The target is an ABM domain-containing protein from Chloroflexota, possibly a single domain of it: MICYTTTFLAVPGFEKEVMTILREHVKQSKKEQGLIASQAYRSETEPRRFFVYHVFTDSADNDVRRATKFYGEYILASLHGMFDTESLLMDRYQPITEVDSRHLKTTGA

The starting binder is a nanobody, numbered sequentially along its chain: QVQLVESGGGLVQAGGSLRLSCAASGSGVNILSAGWYRQAPGKQRELVAAIPGDGRIIYADSVKGRFTLSRDNAKNTVYLQMNSLKPEDTAVYYCNVFSGNFYWGQGTQVTVSS

This is the structural model for those sequences.
């Protein structure tokens, strides 16, 4: 399993639009095969800062390419012009604990 | 990799028009989204216009109604038509393209004289 993280600062005045796009992104991500979990957050102390993560079933090259395409084509392209590109940080993490399956996609699809 | 070539900048009198072009080239180019930014001396770079991946077009309030962003997917080119130019539009204009990653052009100078 691999967790991909993205954080960025929204351009002032685009915070609500960013939230709308991220809500739709998380909703649509439930259709992505191999995705275990996805969530989006807005910082309480930096209201322009957003954080998104995705957890995939394996770390094979195909999953890395799929995650890169999923992030690129759906998140970053959809948000073009709405965030400070210089504030973008993306990273990947290995889980050190079990992923809580109560937040996963519905059964066996 | 993707390489961007910006063109169409120059000197123009107030009320005039310019059309900026940003041509993307390289292996596997697929422009998913694009934007034009500008930076005046001593100021931060600011958004002018963008076309996100969903196809809608975003304009800064200062250029709305005067500037038109368009793209030609067959040519991998993004355009900015700038009409009714004002001295405050004077800046270096940068193309920014997302095609697997974000790419920036080197910039083209636009100077609007009064």
């Amino acid at each position: 399993m691999i967790c991909y993280t993205t954080t960025f600062l929204a351009v002032p005045g685009f915070e609500k639009e960013v939230m709308t796009i991220l809500r739709e992104h998380v909703k649509q991500s439930k259709k992505e095969q191999g995705l275990i979990a996805s969530q989006a957050y807005r910082s309480e102390t930096e209201p322009r800062r957003f954080f998104v993560y995705h957890v995939f079933t394996d770390s094979a090259d195909n999953d890395v390419r799929r995650a890169t395409k999923f992030y690129g084509e759906y998140i970053l392209a959809s948000l073009h012009g709405m965030f400070d590109t210089e504030s973008l940080l993306m990273d990947r993490y290995q889980p050190i604990t079990e992923v809580d399956s109560r937040h996963l996609k519905t059964t066996g699809a | 990799q993707v390489q961007l070539v910006e063109s169409g900048g120059g000197l123009v009198q107030a009320g005039g028009s310019l059309r900026l072009s940003c041509a993307a080239s390289g292996s596997g180019v697929n422009i998913l989204s694009a934007g034009w930014y500008r930076q005046a001396p001593g100021k931060q770079r600011e958004l002018v216009a963008a076309i996100p991946g969903d196809g809608r077009i975003i304009y800064a309030d200062s250029v709305k109604g005067r500037f038109t962003l368009s793209r030609d997917n067959a040519k991998n080119t993004v355009y900015l038509q700038m009409n009714s130019l004002k001295p405050e539009d004077t800046a270096v204009y940068y193309c920014n393209v997302f095609s697997g990653n974000f790419y920036w052009g080197q910039g083209t100078q636009v100077t609007v004289s009064s």

The site centres on the target's helical residues Glu73, Leu76, Ala77 and Ser78 and the loop that follows, from His80 to Phe83, with Phe14 and Thr85 alongside. The nanobody meets it with all three CDR loops and part of its framework. All structures and outcomes here are computed, not measured. Each variant is built on, and compared with, the current lead, which at first is the starting design.

We begin with L32Q in CDR1, where the binder's Leu32 rests against the target's Glu73. The variant's predicted grip on the target loosens. No reliable binding geometry emerges, so the contacts cannot say why. Perhaps a polar amide is a poor substitute for leucine against the hydrocarbon stem of the glutamate.

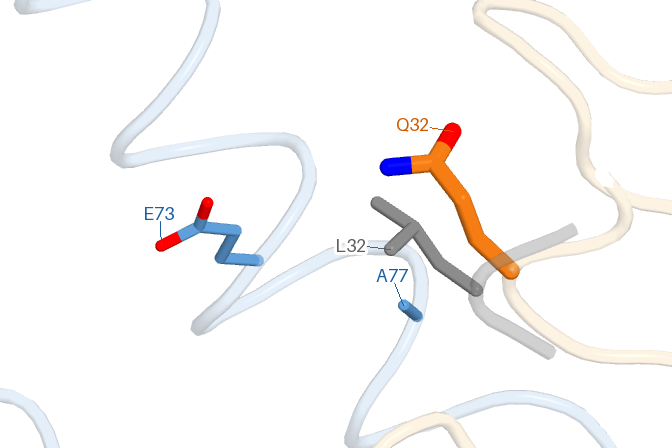
L32Q near the target's Glu73 and Ala77, with the old side chain gray, the new one orange and target residues blue. Each close-up shows one of several predicted models, with close polar atoms joined by dashes; only those that persist from model to model count as bonds in the text.

S33L changes the next residue. Ser33 sits against the target's Ala77 and His80 and hydrogen-bonds to the histidine. The computed verdict is strongly detrimental, and the binder cannot be placed with confidence. Leucine lacks the hydroxyl and needs more room, either of which could matter.

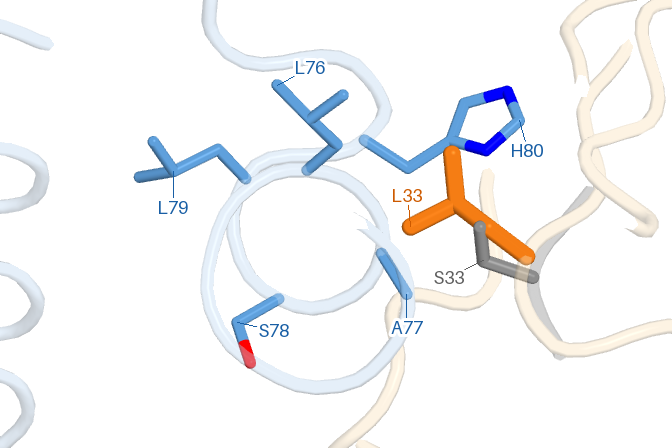
S33L laid onto the earlier pose, with the target's Leu76 through His80.

A34H+F98R alters two loops. Ala34 in CDR1 grazes the target's His80, while Phe98 in CDR3 lies on its Gly72, Leu76 and Ala77. Predicted affinity worsens sharply, again without a dependable pose. Crowding near His80 and a charge on a nonpolar patch are both plausible causes, and this variant cannot separate them.

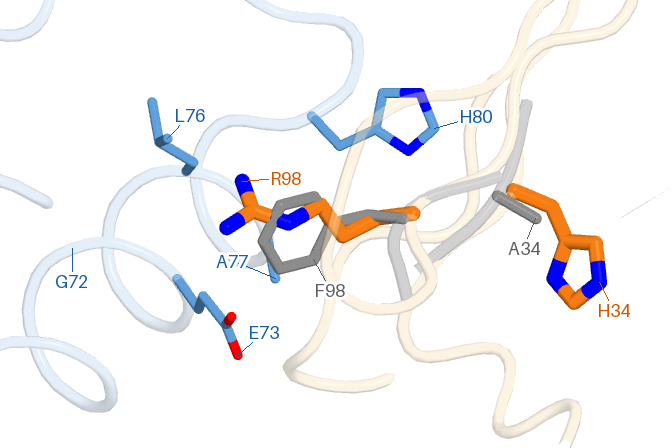
A34H+F98R with the target's Gly72, Glu73, Leu76, Ala77 and His80.

N96H replaces a CDR3 asparagine that hydrogen-bonds to the target's His80. Under this variant, interaction is predicted to be favoured, and it becomes the current lead. His96 keeps the bond and also leans on the target's Thr85, where the binder's Trp104 takes over from Phe102. The ring probably helps by adding contact surface while remaining a hydrogen-bonding partner.

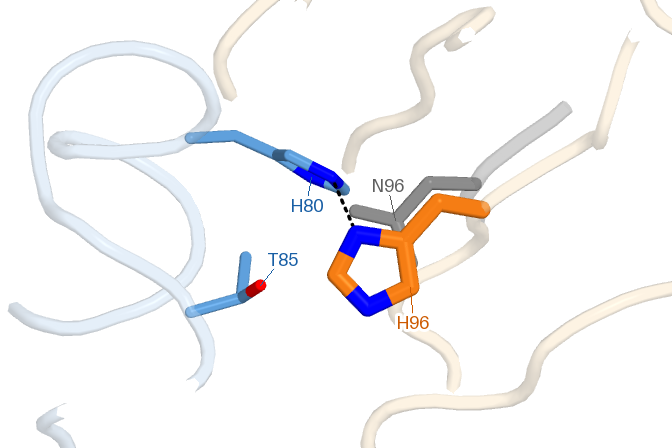
N96H with the target's His80 and Thr85.

F98M comes next. In the current lead, Phe98 covers the target's Gly72 and Leu76. The binder's modelled hold is stronger, and the mutation is carried forward. Met98 lies along Glu73, Leu76 and Ala77, suggesting that a flexible nonpolar chain follows this helix better than a rigid ring.

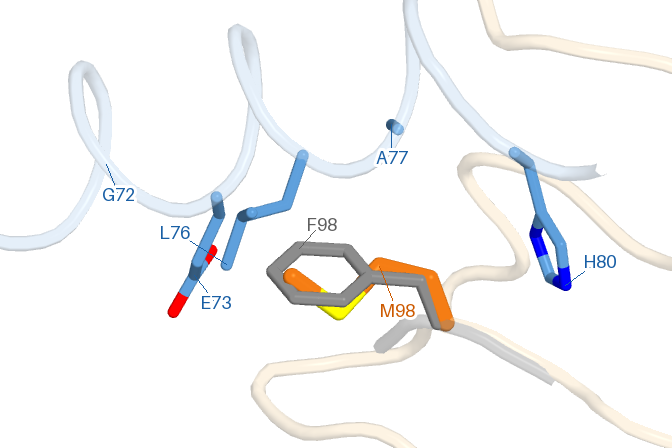
F98M with the target's Gly72, Glu73, Leu76, Ala77 and His80.

I58R changes a CDR2 isoleucine nestled against the target's Phe14 and Met82. It is predicted to impair binding. Arg58 keeps Phe14 but loses Met82. Elsewhere, the binder's Arg56 gives up a salt bridge to the target's Glu17, while the backbone of Ala34 gains a hydrogen bond to His80. This greasy patch likely prefers a compact hydrocarbon to a charge.

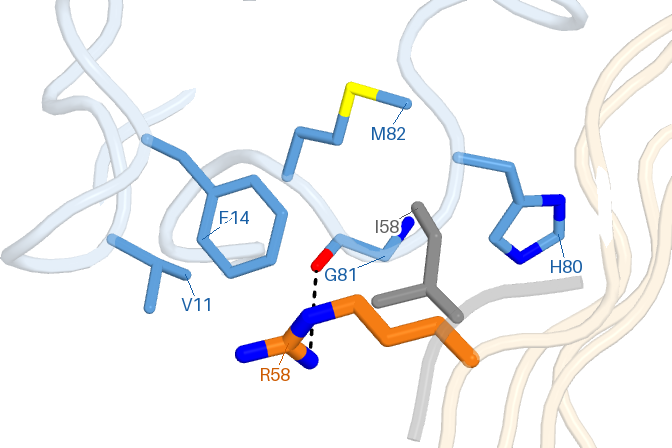
I58R with the target's Val11, Phe14, His80, Gly81 and Met82.

P52G removes a CDR2 ring that touches the target's Ser78 and Met82. The predicted grip loosens. Gly52 only brushes Ala77 and His80, and the binder's Trp104 leaves Thr85. New contacts from Ala34, Ala50 and Ile58 to the target's loop do not compensate. Proline probably both fills this space and steadies CDR2.

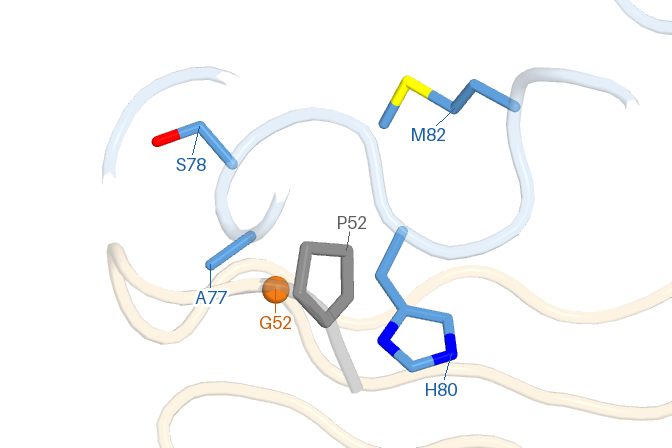
P52G with the target's Ala77, Ser78, His80 and Met82.

H96Y returns to CDR3, where His96 now hydrogen-bonds to the target's His80, with the backbone also taking part. The modelled effect is severely detrimental, and no trustworthy complex forms. Tyrosine may be too long for the space, with its hydroxyl well beyond the positions of histidine's nitrogens.

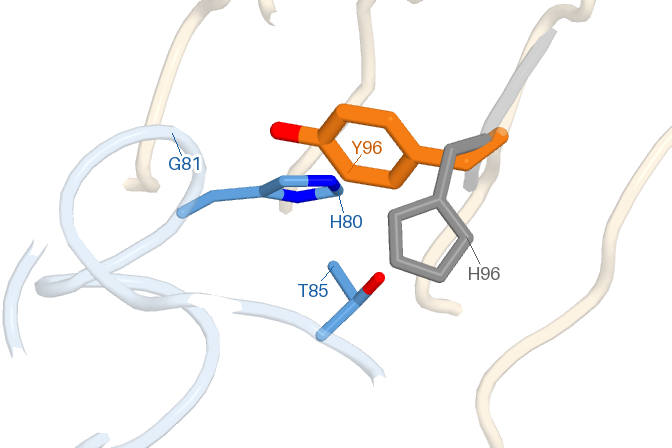
H96Y laid onto the earlier pose, with the target's His80, Gly81 and Thr85.

P52L puts a larger hydrocarbon where Pro52 meets the target's Ser78 and Met82. Expected affinity falls steeply. Leu52 retains Met82 but trades Ser78 for His80. Since glycine also falls short, proline's particular shape and backbone restraint seem to matter more than bulk or greasiness.

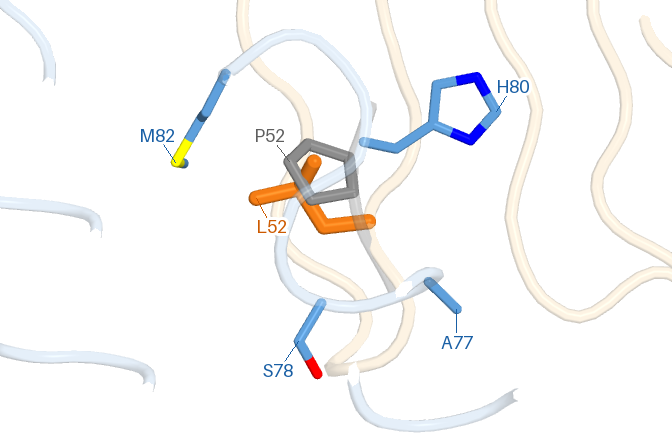
P52L with the target's Ala77, Ser78, His80 and Met82.

G53R+R56K makes two changes in CDR2. Gly53 shares a backbone-to-backbone hydrogen bond with the target's Ala77, and Arg56 pairs with its Glu17. The prediction is that interaction will be favoured, so both mutations join the current lead.

Arg53 keeps the backbone bond, lies across Tyr74 and Ala77, and hydrogen-bonds to Ser78, while Lys56 has no lasting target contact. The binder's Asp54 also bonds to Ser78, Leu32 reaches Ala77 and Ile58 reaches Gly81. Fuller coverage of the helix plausibly outweighs the lost salt bridge, although neither mutation is tested alone.

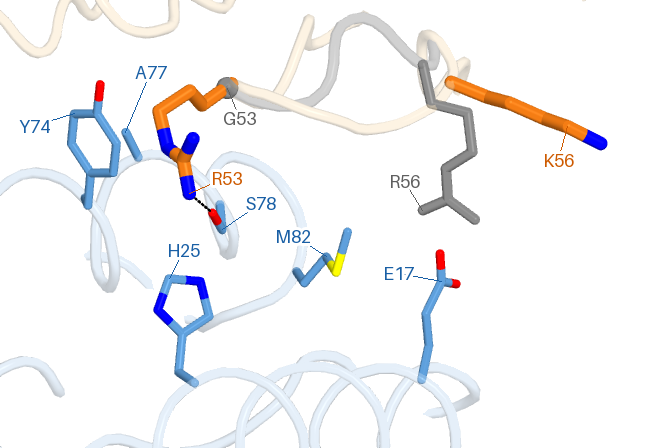
G53R+R56K with the target's Glu17, His25, Tyr74, Ala77, Ser78 and Met82.

H96Q exchanges the ring for an amide. His96 currently hydrogen-bonds to the target's His80 and presses against it and Thr85. The computed hold is essentially unchanged, so the current lead keeps histidine. Gln96 touches and hydrogen-bonds to both target residues, though the backbone bond goes. Phe102 replaces the binder's Tyr37 and Trp104 on Thr85, and Pro52 leaves Met82. Similar reach and polarity probably let glutamine stand in for histidine.

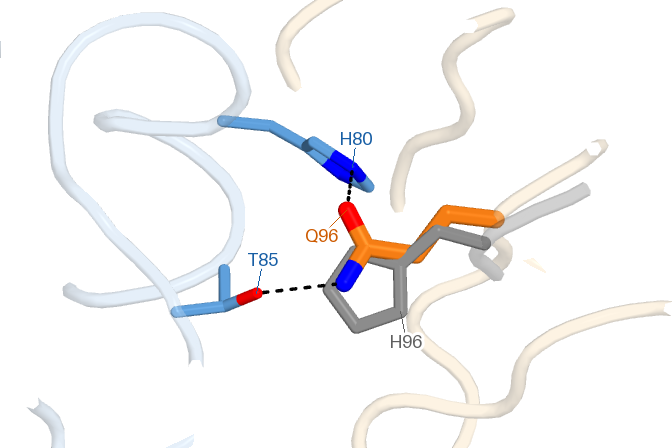
H96Q with the target's His80 and Thr85.

In R53A+F102I, Arg53 starts out engaging the target's Tyr74, Ala77 and Ser78, and Phe102 in CDR3 is set among its Leu76, His80, Phe83 and Leu88. The pair is predicted to impair binding. Ala53 holds only Ala77, and Ile102 merely skims Glu73, Leu76 and Leu88. Asp54's bond to Ser78 and His96's backbone bond disappear, although Ala50, Pro52 and Met98 move onto His80. Both smaller side chains cover less surface, so either could be responsible.

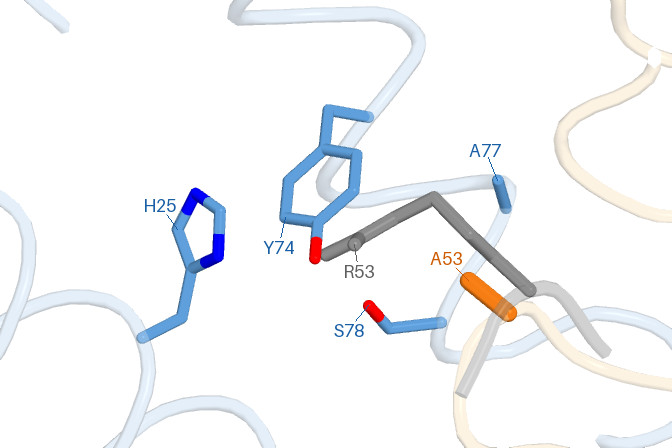
R53A with the target's His25, Tyr74, Ala77 and Ser78.

G100Y adds a large ring in CDR3, where Gly100 is in faint contact with the target's Glu73. The modelled grip loosens. Tyr100 reaches the target's Lys69, but Leu32 leaves Ala77 and His96 loses its backbone bond to His80. A contact at the rim seems to come at the expense of the centre, perhaps because the loop needs glycine's flexibility.

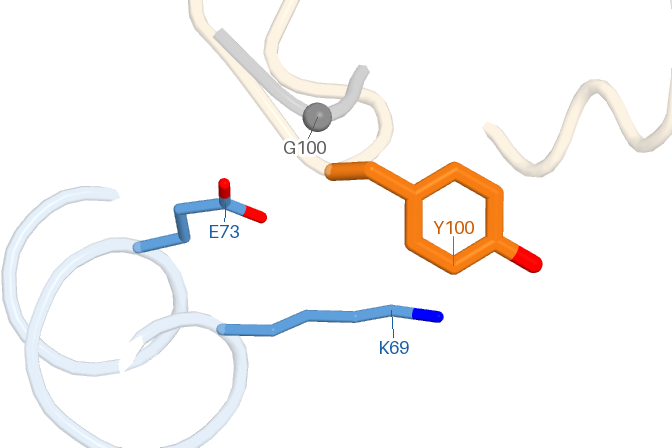
G100Y with the target's Lys69 and Glu73.

H96R places a long, charged side chain where His96 engages the target's His80 and Thr85. The predicted verdict is heavily detrimental. Arg96 touches and hydrogen-bonds to Thr85 but abandons His80, which Ala50 now contacts. Leu32, Tyr37 and Phe102 each lose some contact. Like tyrosine, arginine probably overshoots a space suited to a medium-sized polar residue.

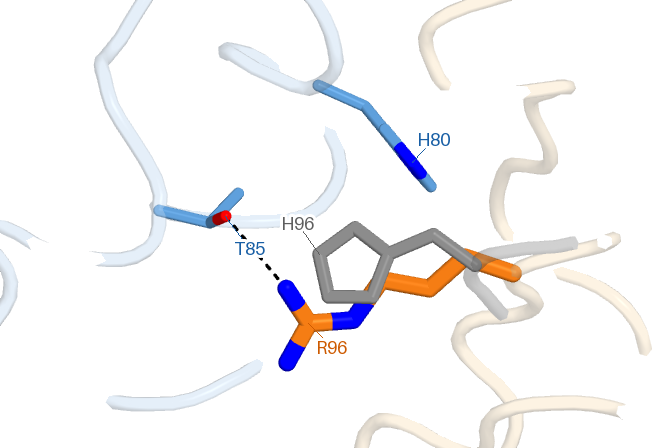
H96R with the target's His80 and Thr85.

A34L enlarges the CDR1 alanine that lightly touches the target's His80. Computed affinity worsens greatly. Leu34 makes a backbone hydrogen bond to His80, while Asp54 loses its bond to Ser78. These shifts hardly explain so large a drop. The position may simply lack room, which would also fit the earlier variant containing A34H.

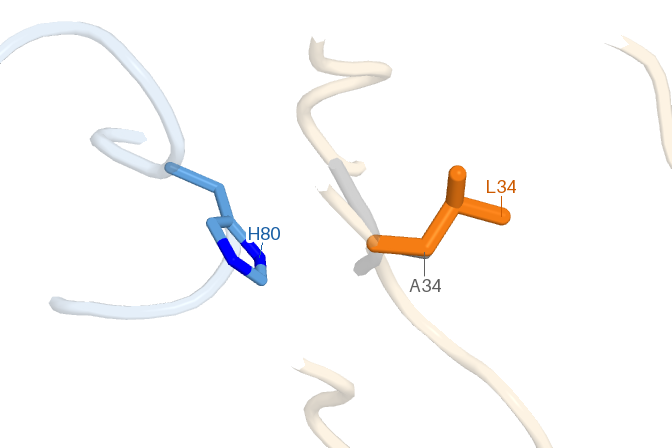
A34L with the target's His80.

S33I substitutes a branched hydrocarbon for the serine that touches the target's Ala77 and hydrogen-bonds to His80. Interaction is expected to be strongly disfavoured, and the model finds no convincing placement. As with leucine, added bulk and the missing hydroxyl are both possible causes.

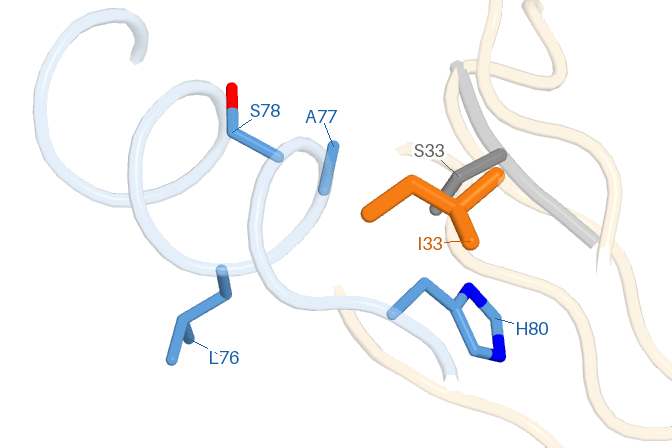
S33I laid onto the earlier pose, with the target's Leu76, Ala77, Ser78 and His80.

S33A removes only the hydroxyl of that serine beside the target's Ala77 and His80. The predicted hold is much weaker. Ala33 still touches both residues but cannot form the hydrogen bond. Ala50 gains His80, while Leu32 leaves Glu73, Tyr37 leaves Thr85 and His96 loses its backbone bond. Bulk cannot be the problem here, so the missing hydroxyl is the likeliest common cause at position 33.

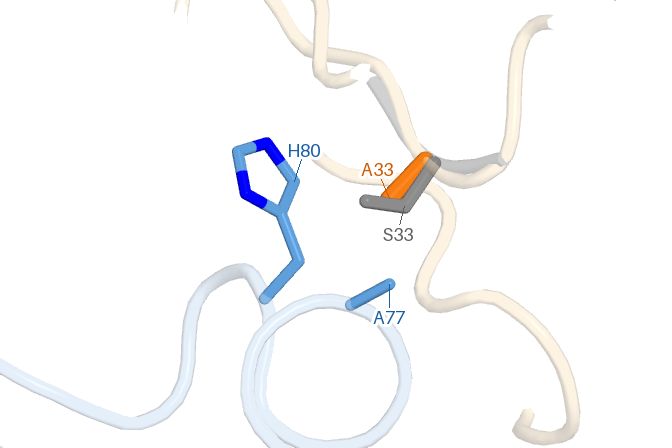
S33A with the target's Ala77 and His80.

R53L+G100L introduces leucine where Arg53 spans the target's Tyr74, Ala77 and Ser78, and where Gly100 grazes its Glu73. In the model, this impairs binding. Leu53 keeps only Ala77, backbone bond included, and Leu100 has glancing contact with Thr68, Gly72 and Glu73. Pro52 and Asp54 both let go of Ser78. The loss of arginine's polar reach may be responsible, but G100Y suggests that replacing the glycine could also contribute.

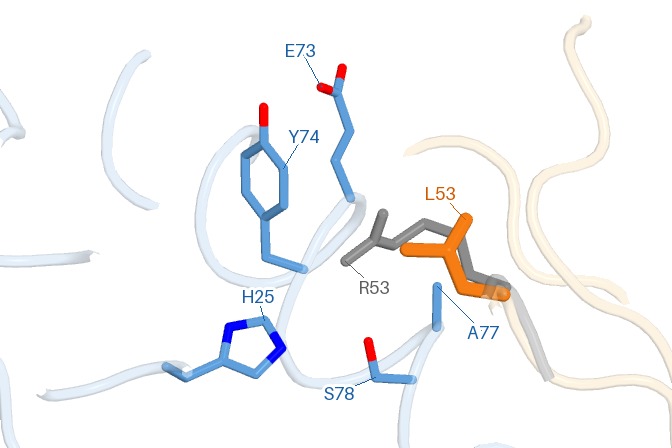
R53L with the target's His25, Glu73, Tyr74, Ala77 and Ser78.

P52K puts a flexible, charged chain in place of the proline against the target's Ser78 and Met82. The expected grip loosens drastically. Lys52 retains Met82 and forms a salt bridge with Glu17, but contact with Ser78 is lost, including Asp54's bond. Met98 also leaves Leu76, and Phe102 leaves Leu88. A new charge pair apparently cannot replace the fit that proline provides.

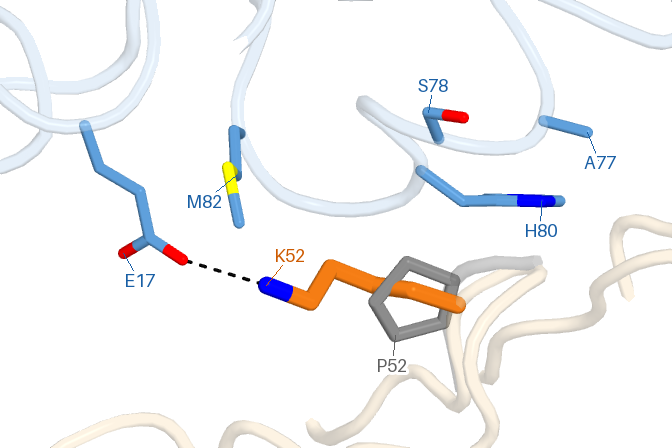
P52K with the target's Glu17, Ala77, Ser78, His80 and Met82.

The best design overall carries G53R+R56K+N96H+F98M. It has a confidently modelled interface and is predicted to bind far better than the starting nanobody.

Its sequence is: QVQLVESGGGLVQAGGSLRLSCAASGSGVNILSAGWYRQAPGKQRELVAAIPRDGKIIYADSVKGRFTLSRDNAKNTVYLQMNSLKPEDTAVYYCHVMSGNFYWGQGTQVTVSS

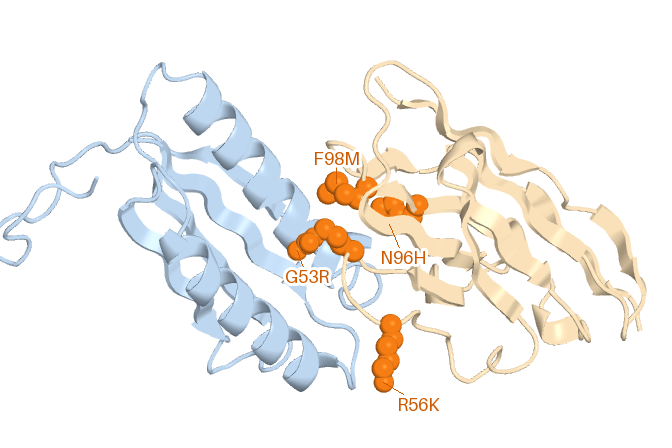
The whole final complex, with the target pale blue, the binder pale orange and the side chains that differ from the start as orange spheres.

For this target, the predictions favour a close polar fit around its His80. On the binder, that means serine at 33, a small residue such as alanine at 34, and histidine or glutamine at 96, which also reaches the target's Thr85.

Around that centre, they favour nonpolar side chains: Leu32 and Met98 along the target's helix, and Ile58 against its Phe14 and Met82. Pro52 is preferred to every replacement tried. Arg53 across the target's Tyr74, Ala77 and Ser78, and Phe102 among its Leu76, Phe83 and Leu88, also look useful, though the evidence for each comes from paired mutations.

The predictions argue against removing the hydroxyl at 33, adding bulk at 34 or 100, using tyrosine or arginine at 96, and making 32 or 58 polar. Reaching for outlying target residues such as Glu17 or Lys69 brings no predicted benefit when it disturbs the fit from Ala77 to His80.